# Tuning a minibinder against an MPN domain-containing protein

The target was an MPN domain-containing protein from Methanocalculus sp. MSAO_Arc2.

Target sequence: MTGFFMMVCDGGNPPARLEHHLRITNPDDAIGILKEWYRDKPQEAVCTITLDGAHQVIAIRLVTIGLVNQSQIHPREIFRGAVADNACSVMIAHNHPSGNLAPSSDDIAVAKKLQEAGEILGIRLLDSLIISGDDFKSMHGEGYF

Starting minibinder: MRFPKLVLEEGENKEIILRVERVKEDEDSGEYRLRYVAIIKRPNSRQVVEADTLEDYIEKAKVKLGLDVSPFRGFFEAAVQ

Nothing here was measured: every structure and every outcome came from a computational prediction.

## The first strand and the second helix

The first mutant combined V7I and E10Q, and the modelled interface improved. In the binder's first strand, isoleucine kept valine's backbone hydrogen bonds to target I60 and L62 and still rested against R61. In the following loop, Q10 gave up the glutamate's faint contact with target T64. Elsewhere, binder R22 gained a salt bridge to target E19, and binder K5 no longer sat near the like charge of target R61. Neither change could be credited alone, and both were kept.

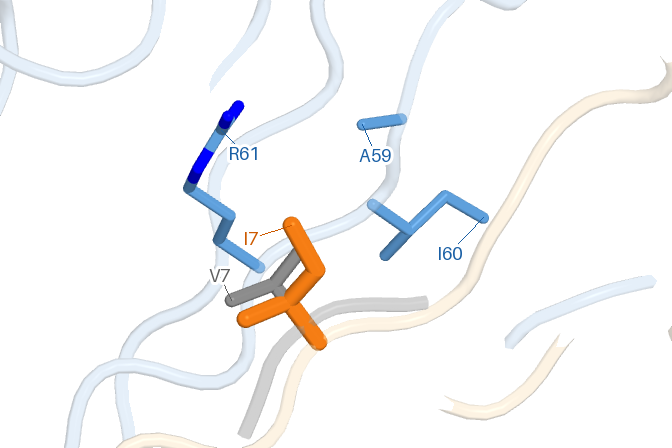
V7I beside target A59, I60 and R61, with the old side chain gray, the new one orange and target residues blue. Dashes in these pictures mark polar contacts in a single prediction; the text goes by what most predictions agree on, which may be fewer bonds.

A79L, in the second helix, was inferior by the score and was dropped. The alanine had only grazed target H20, H21 and L22, and with leucine the binder could not be placed reliably. There may be too little room here for a larger side chain.

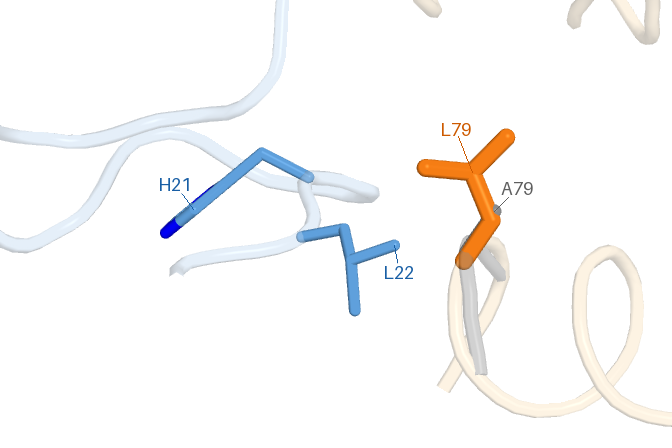
A79L laid onto the earlier design's pose, with target H21 and L22.

With L6I, predicted binding was stronger, making this the best design so far. Leucine had reached from the first strand to target I60 and L62, whereas isoleucine touched only L62, and binder P71 gained contact with target E36. Isoleucine branches close to the backbone and favors strands, which may have outweighed the lost contact.

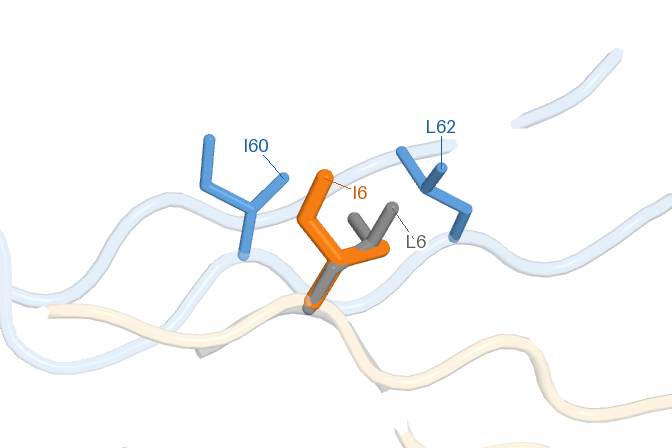
L6I with target I60 and L62.

I6N, E9G and A78F together were predicted to be severely damaging and were discarded. The binder adopted a different pose. Position 6 lost its contact with target L62, position 9 lost its backbone bond to L62 and its packing against V63, and F78 merely brushed target L22. Asparagine and glycine are both poor strand formers, so they plausibly undermined the pairing between the two proteins.

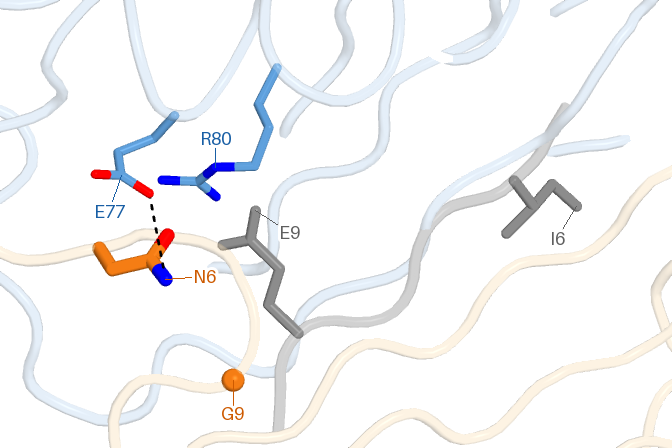
I6N and E9G in an overlay of the two binders, with target E77 and R80.

Combining K5Y, F72Y and A78S left predicted affinity about the same, and none was adopted. Y5 kept the lysine's backbone bonds to target I58 and I60, adding packing against I58 and a hydrogen bond to D85. In the loop before the second helix, Y72 held on to target W37 but lost L62, and binder P71 lost its contacts. Position 78 stayed marginal. Gains and losses may have cancelled.

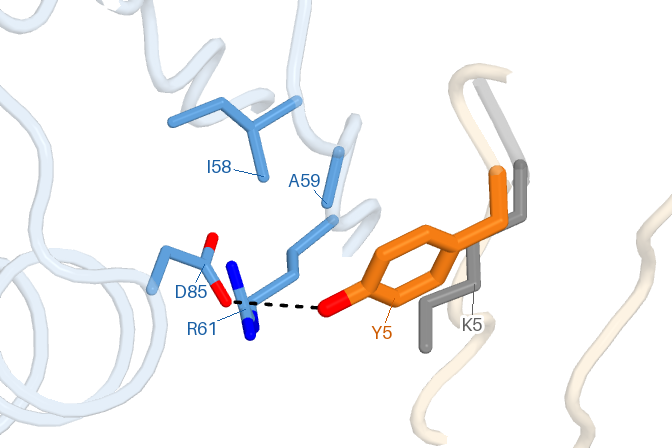
K5Y with target I58, A59, R61 and D85.

## The supporting strands

The mutant carrying V20P and Y32E was superior by the score, and both changes were retained. These positions, in the binder's second and third strands, had no lasting contact with the target before or after, so the contacts did not explain the gain.

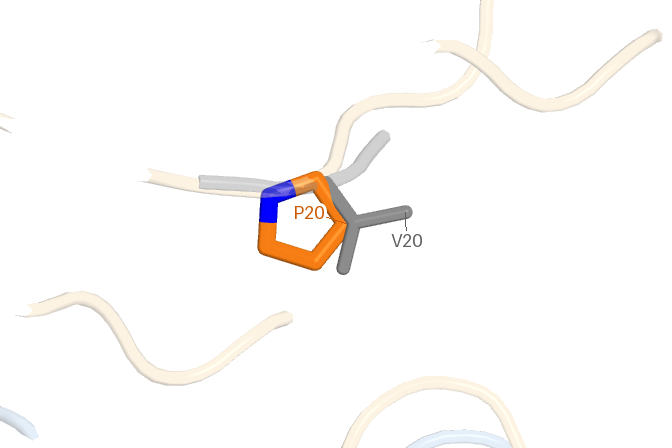
V20P, with no target residue near enough to draw.

## Hydrophobic contacts beside the strand pair

F75Y with Q81G made predicted binding much weaker, and the pair was rejected. F75, in the second helix, had nestled against target L22, I33 and I60, while the terminal Q81 had only skimmed target E19, H20 and H21. The mutant had no dependable bound position. A tyrosine hydroxyl in such a nonpolar patch is the likelier culprit, although it was not tested alone.

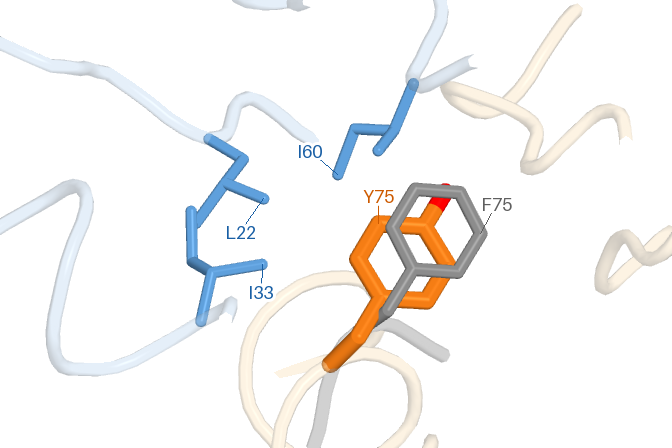
F75Y with target L22, I33 and I60.

Under I7L, A78V and V80K, the modelled interface deteriorated sharply, and all three were dropped. I7 had been paired with the target strand, while A78 and V80 had lightly touched the target's H20–L22 loop. The prediction no longer settled on a clear arrangement. Leucine's weaker preference for strands or valine's poorer fit in helices could have contributed.

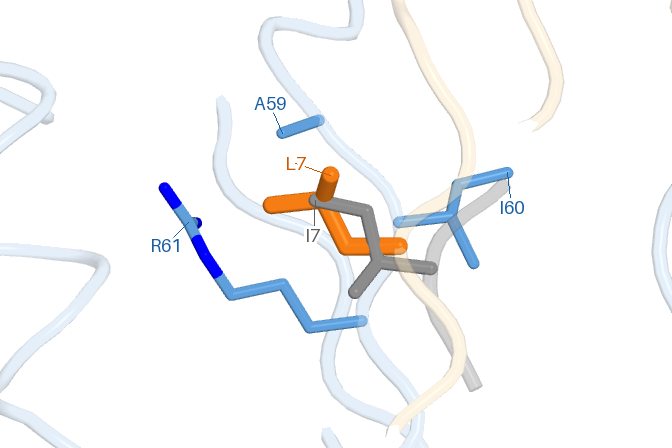
I7L with target A59, I60 and R61.

K5Y returned alongside P71A, and predicted affinity was lower, so neither was kept. Y5 reproduced the lysine's contacts, this time without a bond to target D85. Binder P71 had leaned on target E36 and W37, but alanine reached only E36. Losing the proline's contact with the tryptophan, or its stiffening of the loop, is a reasonable suspect.

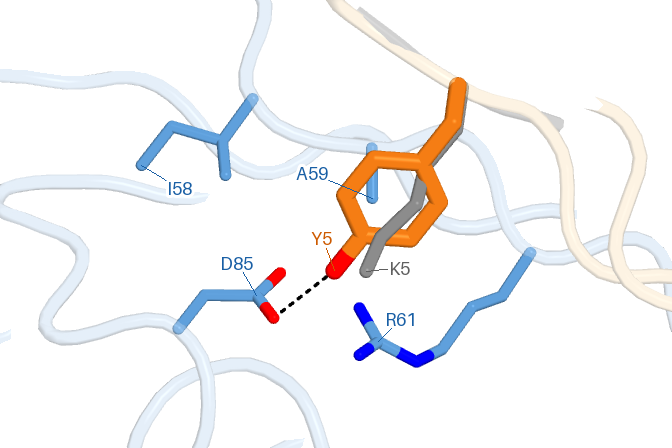
K5Y alongside target I58, A59, R61 and D85.

## The first helix and the N-terminal loop

K64E, in the binder's first helix, was far superior by the score and became part of the best design so far. Neither lysine nor glutamate made steady contact with the target. Reversing the charge might have helped the binder's own fold or its long-range electrostatics, but no direct interaction accounted for the result.

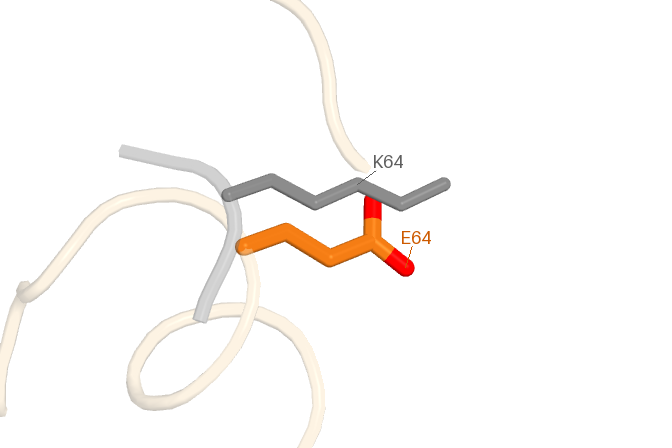
K64E, with no target residue close enough to show.

R2H was predicted to be tolerated, with no real gain, and was not taken forward. In the N-terminal loop, a glancing contact with target H20 gave way to a hydrogen bond with target H21 involving the backbone. A bond so near a chain end may add little.

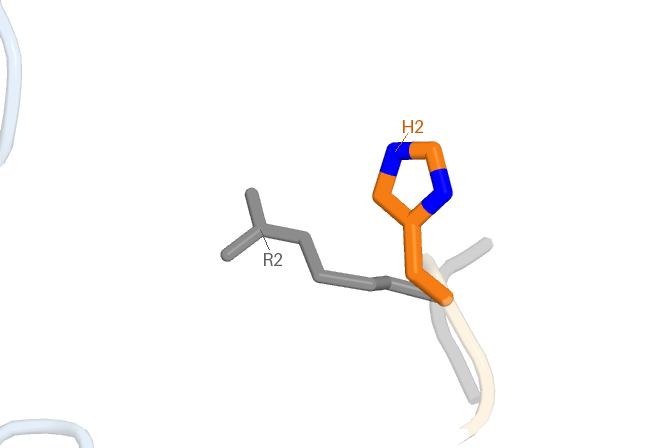
R2H, with no target residue within drawing distance.

For P4V, I7Y and A78I, predicted affinity was far lower, and the set was abandoned. The binder sat differently on the target: position 4 left target L22 and V57 for M6, and position 7 traded its backbone bonds with target I60 and L62 for pairing with F5. Position 78, formerly peripheral, now pressed against target V8, L22, I33 and V57. These new hydrophobic contacts apparently could not replace the original arrangement.

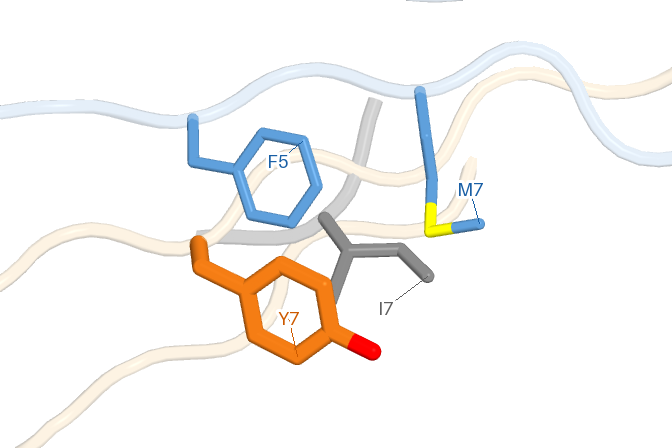
I7Y in an overlay of the two binders, with target F5 and M7.

## Around the edges of the interface

R22L, A61V and G74A were predicted to be advantageous and were carried forward together. Binder L22 dropped the arginine's slight contacts with target E19 and H20, binder V61 stayed off the interface, and A74 just reached target G32. Farther away, binder L8, E9 and Q10 all gained interactions with target T64. Replacing glycine with alanine may have steadied the second helix, though no change was isolated.

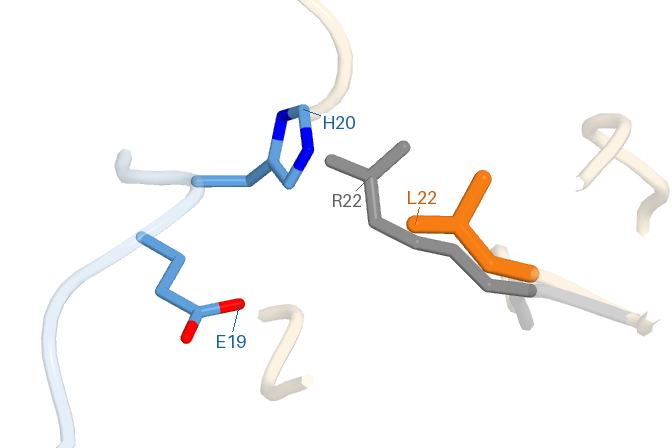
Binder R22L with target E19 and H20.

A78M left the modelled interface about as good as before, so alanine stayed. The longer methionine turned a light touch on target L22 into real packing, but binder L8 and Q10 lost their interactions with target T64. One effect may have offset the other.

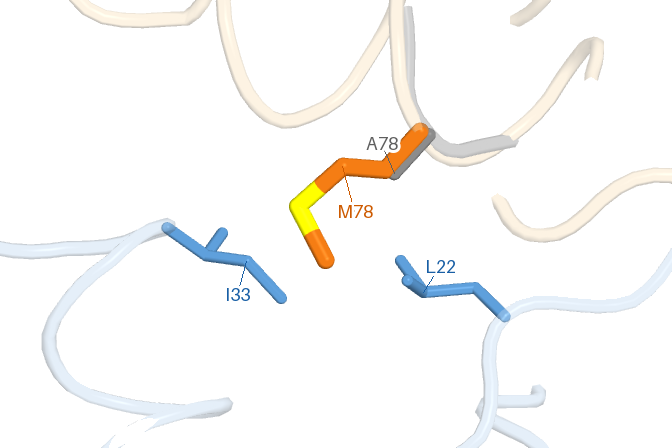
A78M with target L22 and I33.

With P4F, in the N-terminal loop, predicted binding was far weaker, and proline was retained. Phenylalanine still lay against target L22 and V57, but the binder shifted, separating its F75 from target L22 and breaking the bond from Q10 to target T64. The site appears to suit a compact, rigid residue better than a bulky aromatic one.

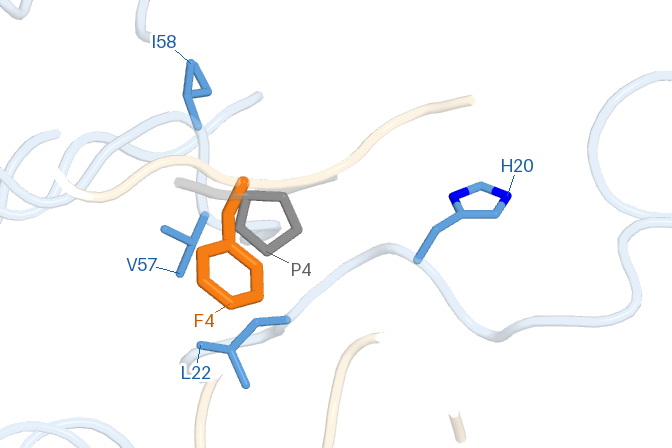
P4F with target H20, L22, V57 and I58.

The pair R2D and Q10M was level with the best design so far by the score and was set aside. Despite its reversed charge, position 2 still grazed target R17 and H20. Methionine could not reproduce the glutamine's hydrogen bond to target T64, which suggests that this bond was dispensable.

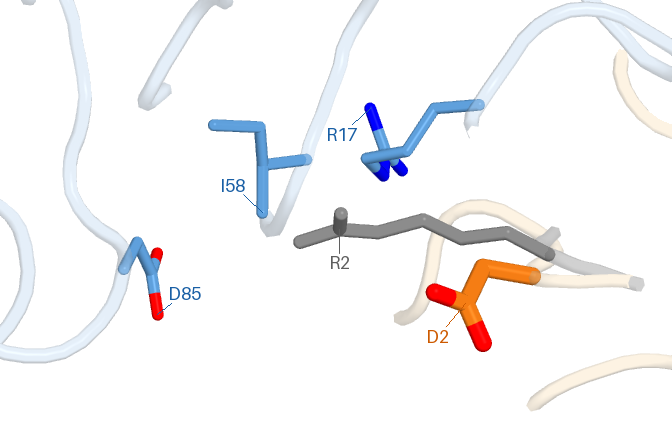
R2D with target R17, I58 and D85.

## Along the paired strand

I7L, Q10L and F72V proved far inferior by the score and were not kept. L7 preserved the isoleucine's backbone bonds and its contact with target R61, while L10 lost the hydrogen bond to target T64. Binder F72 had covered target W37 and L62, but valine scarcely reached W37. The missing aromatic ring is a plausible cause, though I7L appeared in an earlier large loss and could not be cleared.

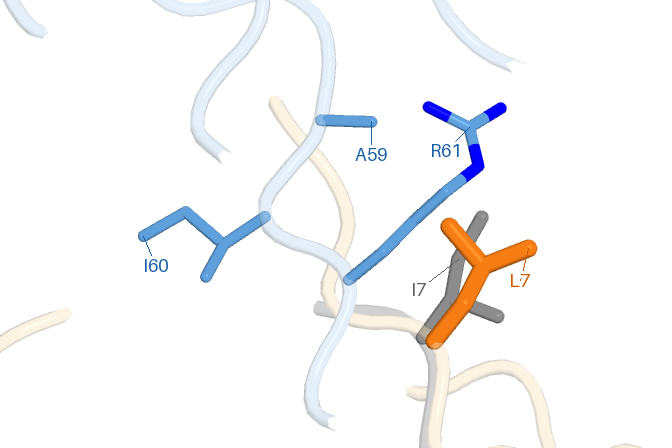
I7L next to target A59, I60 and R61.

With L8A, L22F and A79S, predicted binding was essentially unchanged, and the best design so far stood. Alanine gave up the leucine's packing against target L62 and T64, and neither binder F22 nor S79 held a target contact. Meanwhile, binder I6 gained contact with target L62 and E9 formed a salt bridge with target R61, perhaps compensating.

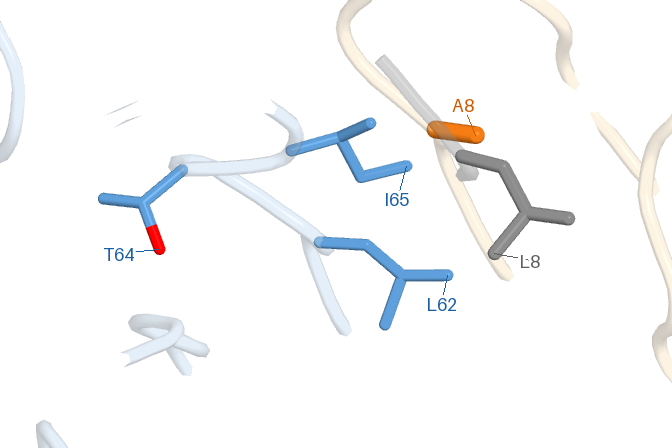
L8A with target L62, T64 and I65.

E9M was predicted to be neutral, and glutamate remained. Methionine lost a hydrogen bond to target T64 but preserved the backbone pairing with L62 and T64. The main chain seems to matter more here than the charge.

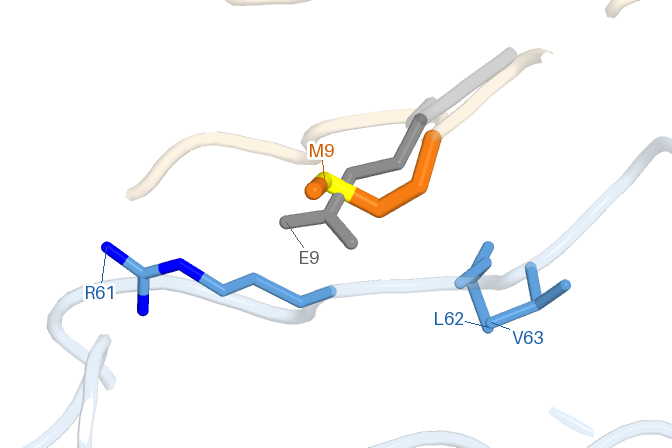
E9M with target R61, L62 and V63.

## The whole interface

The best design overall carried L6I, V7I, E10Q, V20P, R22L, Y32E, A61V, K64E and G74A. It was far superior to the start by the score, and its interface was predicted with confidence.

Final sequence: MRFPKIILEQGENKEIILRPELVKEDEDSGEERLRYVAIIKRPNSRQVVEADTLEDYIEKVKVELGLDVSPFRAFFEAAVQ

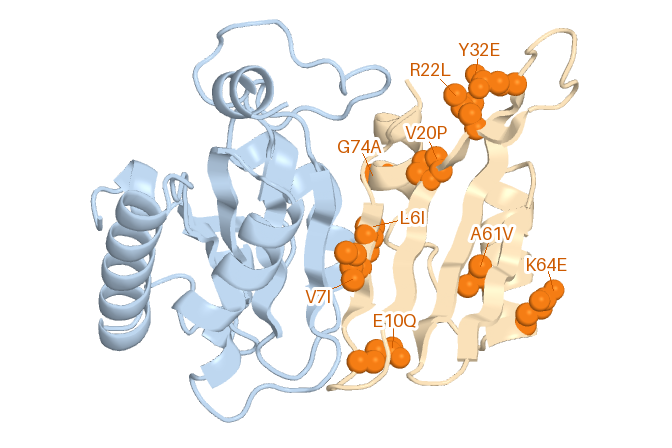
The final complex, with the target pale blue, the binder pale orange and side chains that differ from the start as orange spheres.

The predictions favor a binder that pairs a strand with the target's, using the backbone of positions 5, 7 and 9 to bond with target I58, I60, L62 and T64. Isoleucine suits binder positions 6 and 7, while positions 8 to 10 appear more permissive, provided the pairing survives.

Beside that strand, they favor closely fitted nonpolar rings: binder P4 against target L22 and V57, P71 against E36 and W37, F72 against W37 and L62, and F75 against L22, I33 and I60. Away from the contact surface, they strongly prefer glutamate to lysine at binder position 64, and also favor P20 together with E32.

They argue against bulk at binder positions 4 and 79. Less certainly, since these changes came in combinations, they disfavor asparagine or glycine in the paired strand, leucine at 7, smaller side chains at 71 and 72, and a hydroxyl at 75.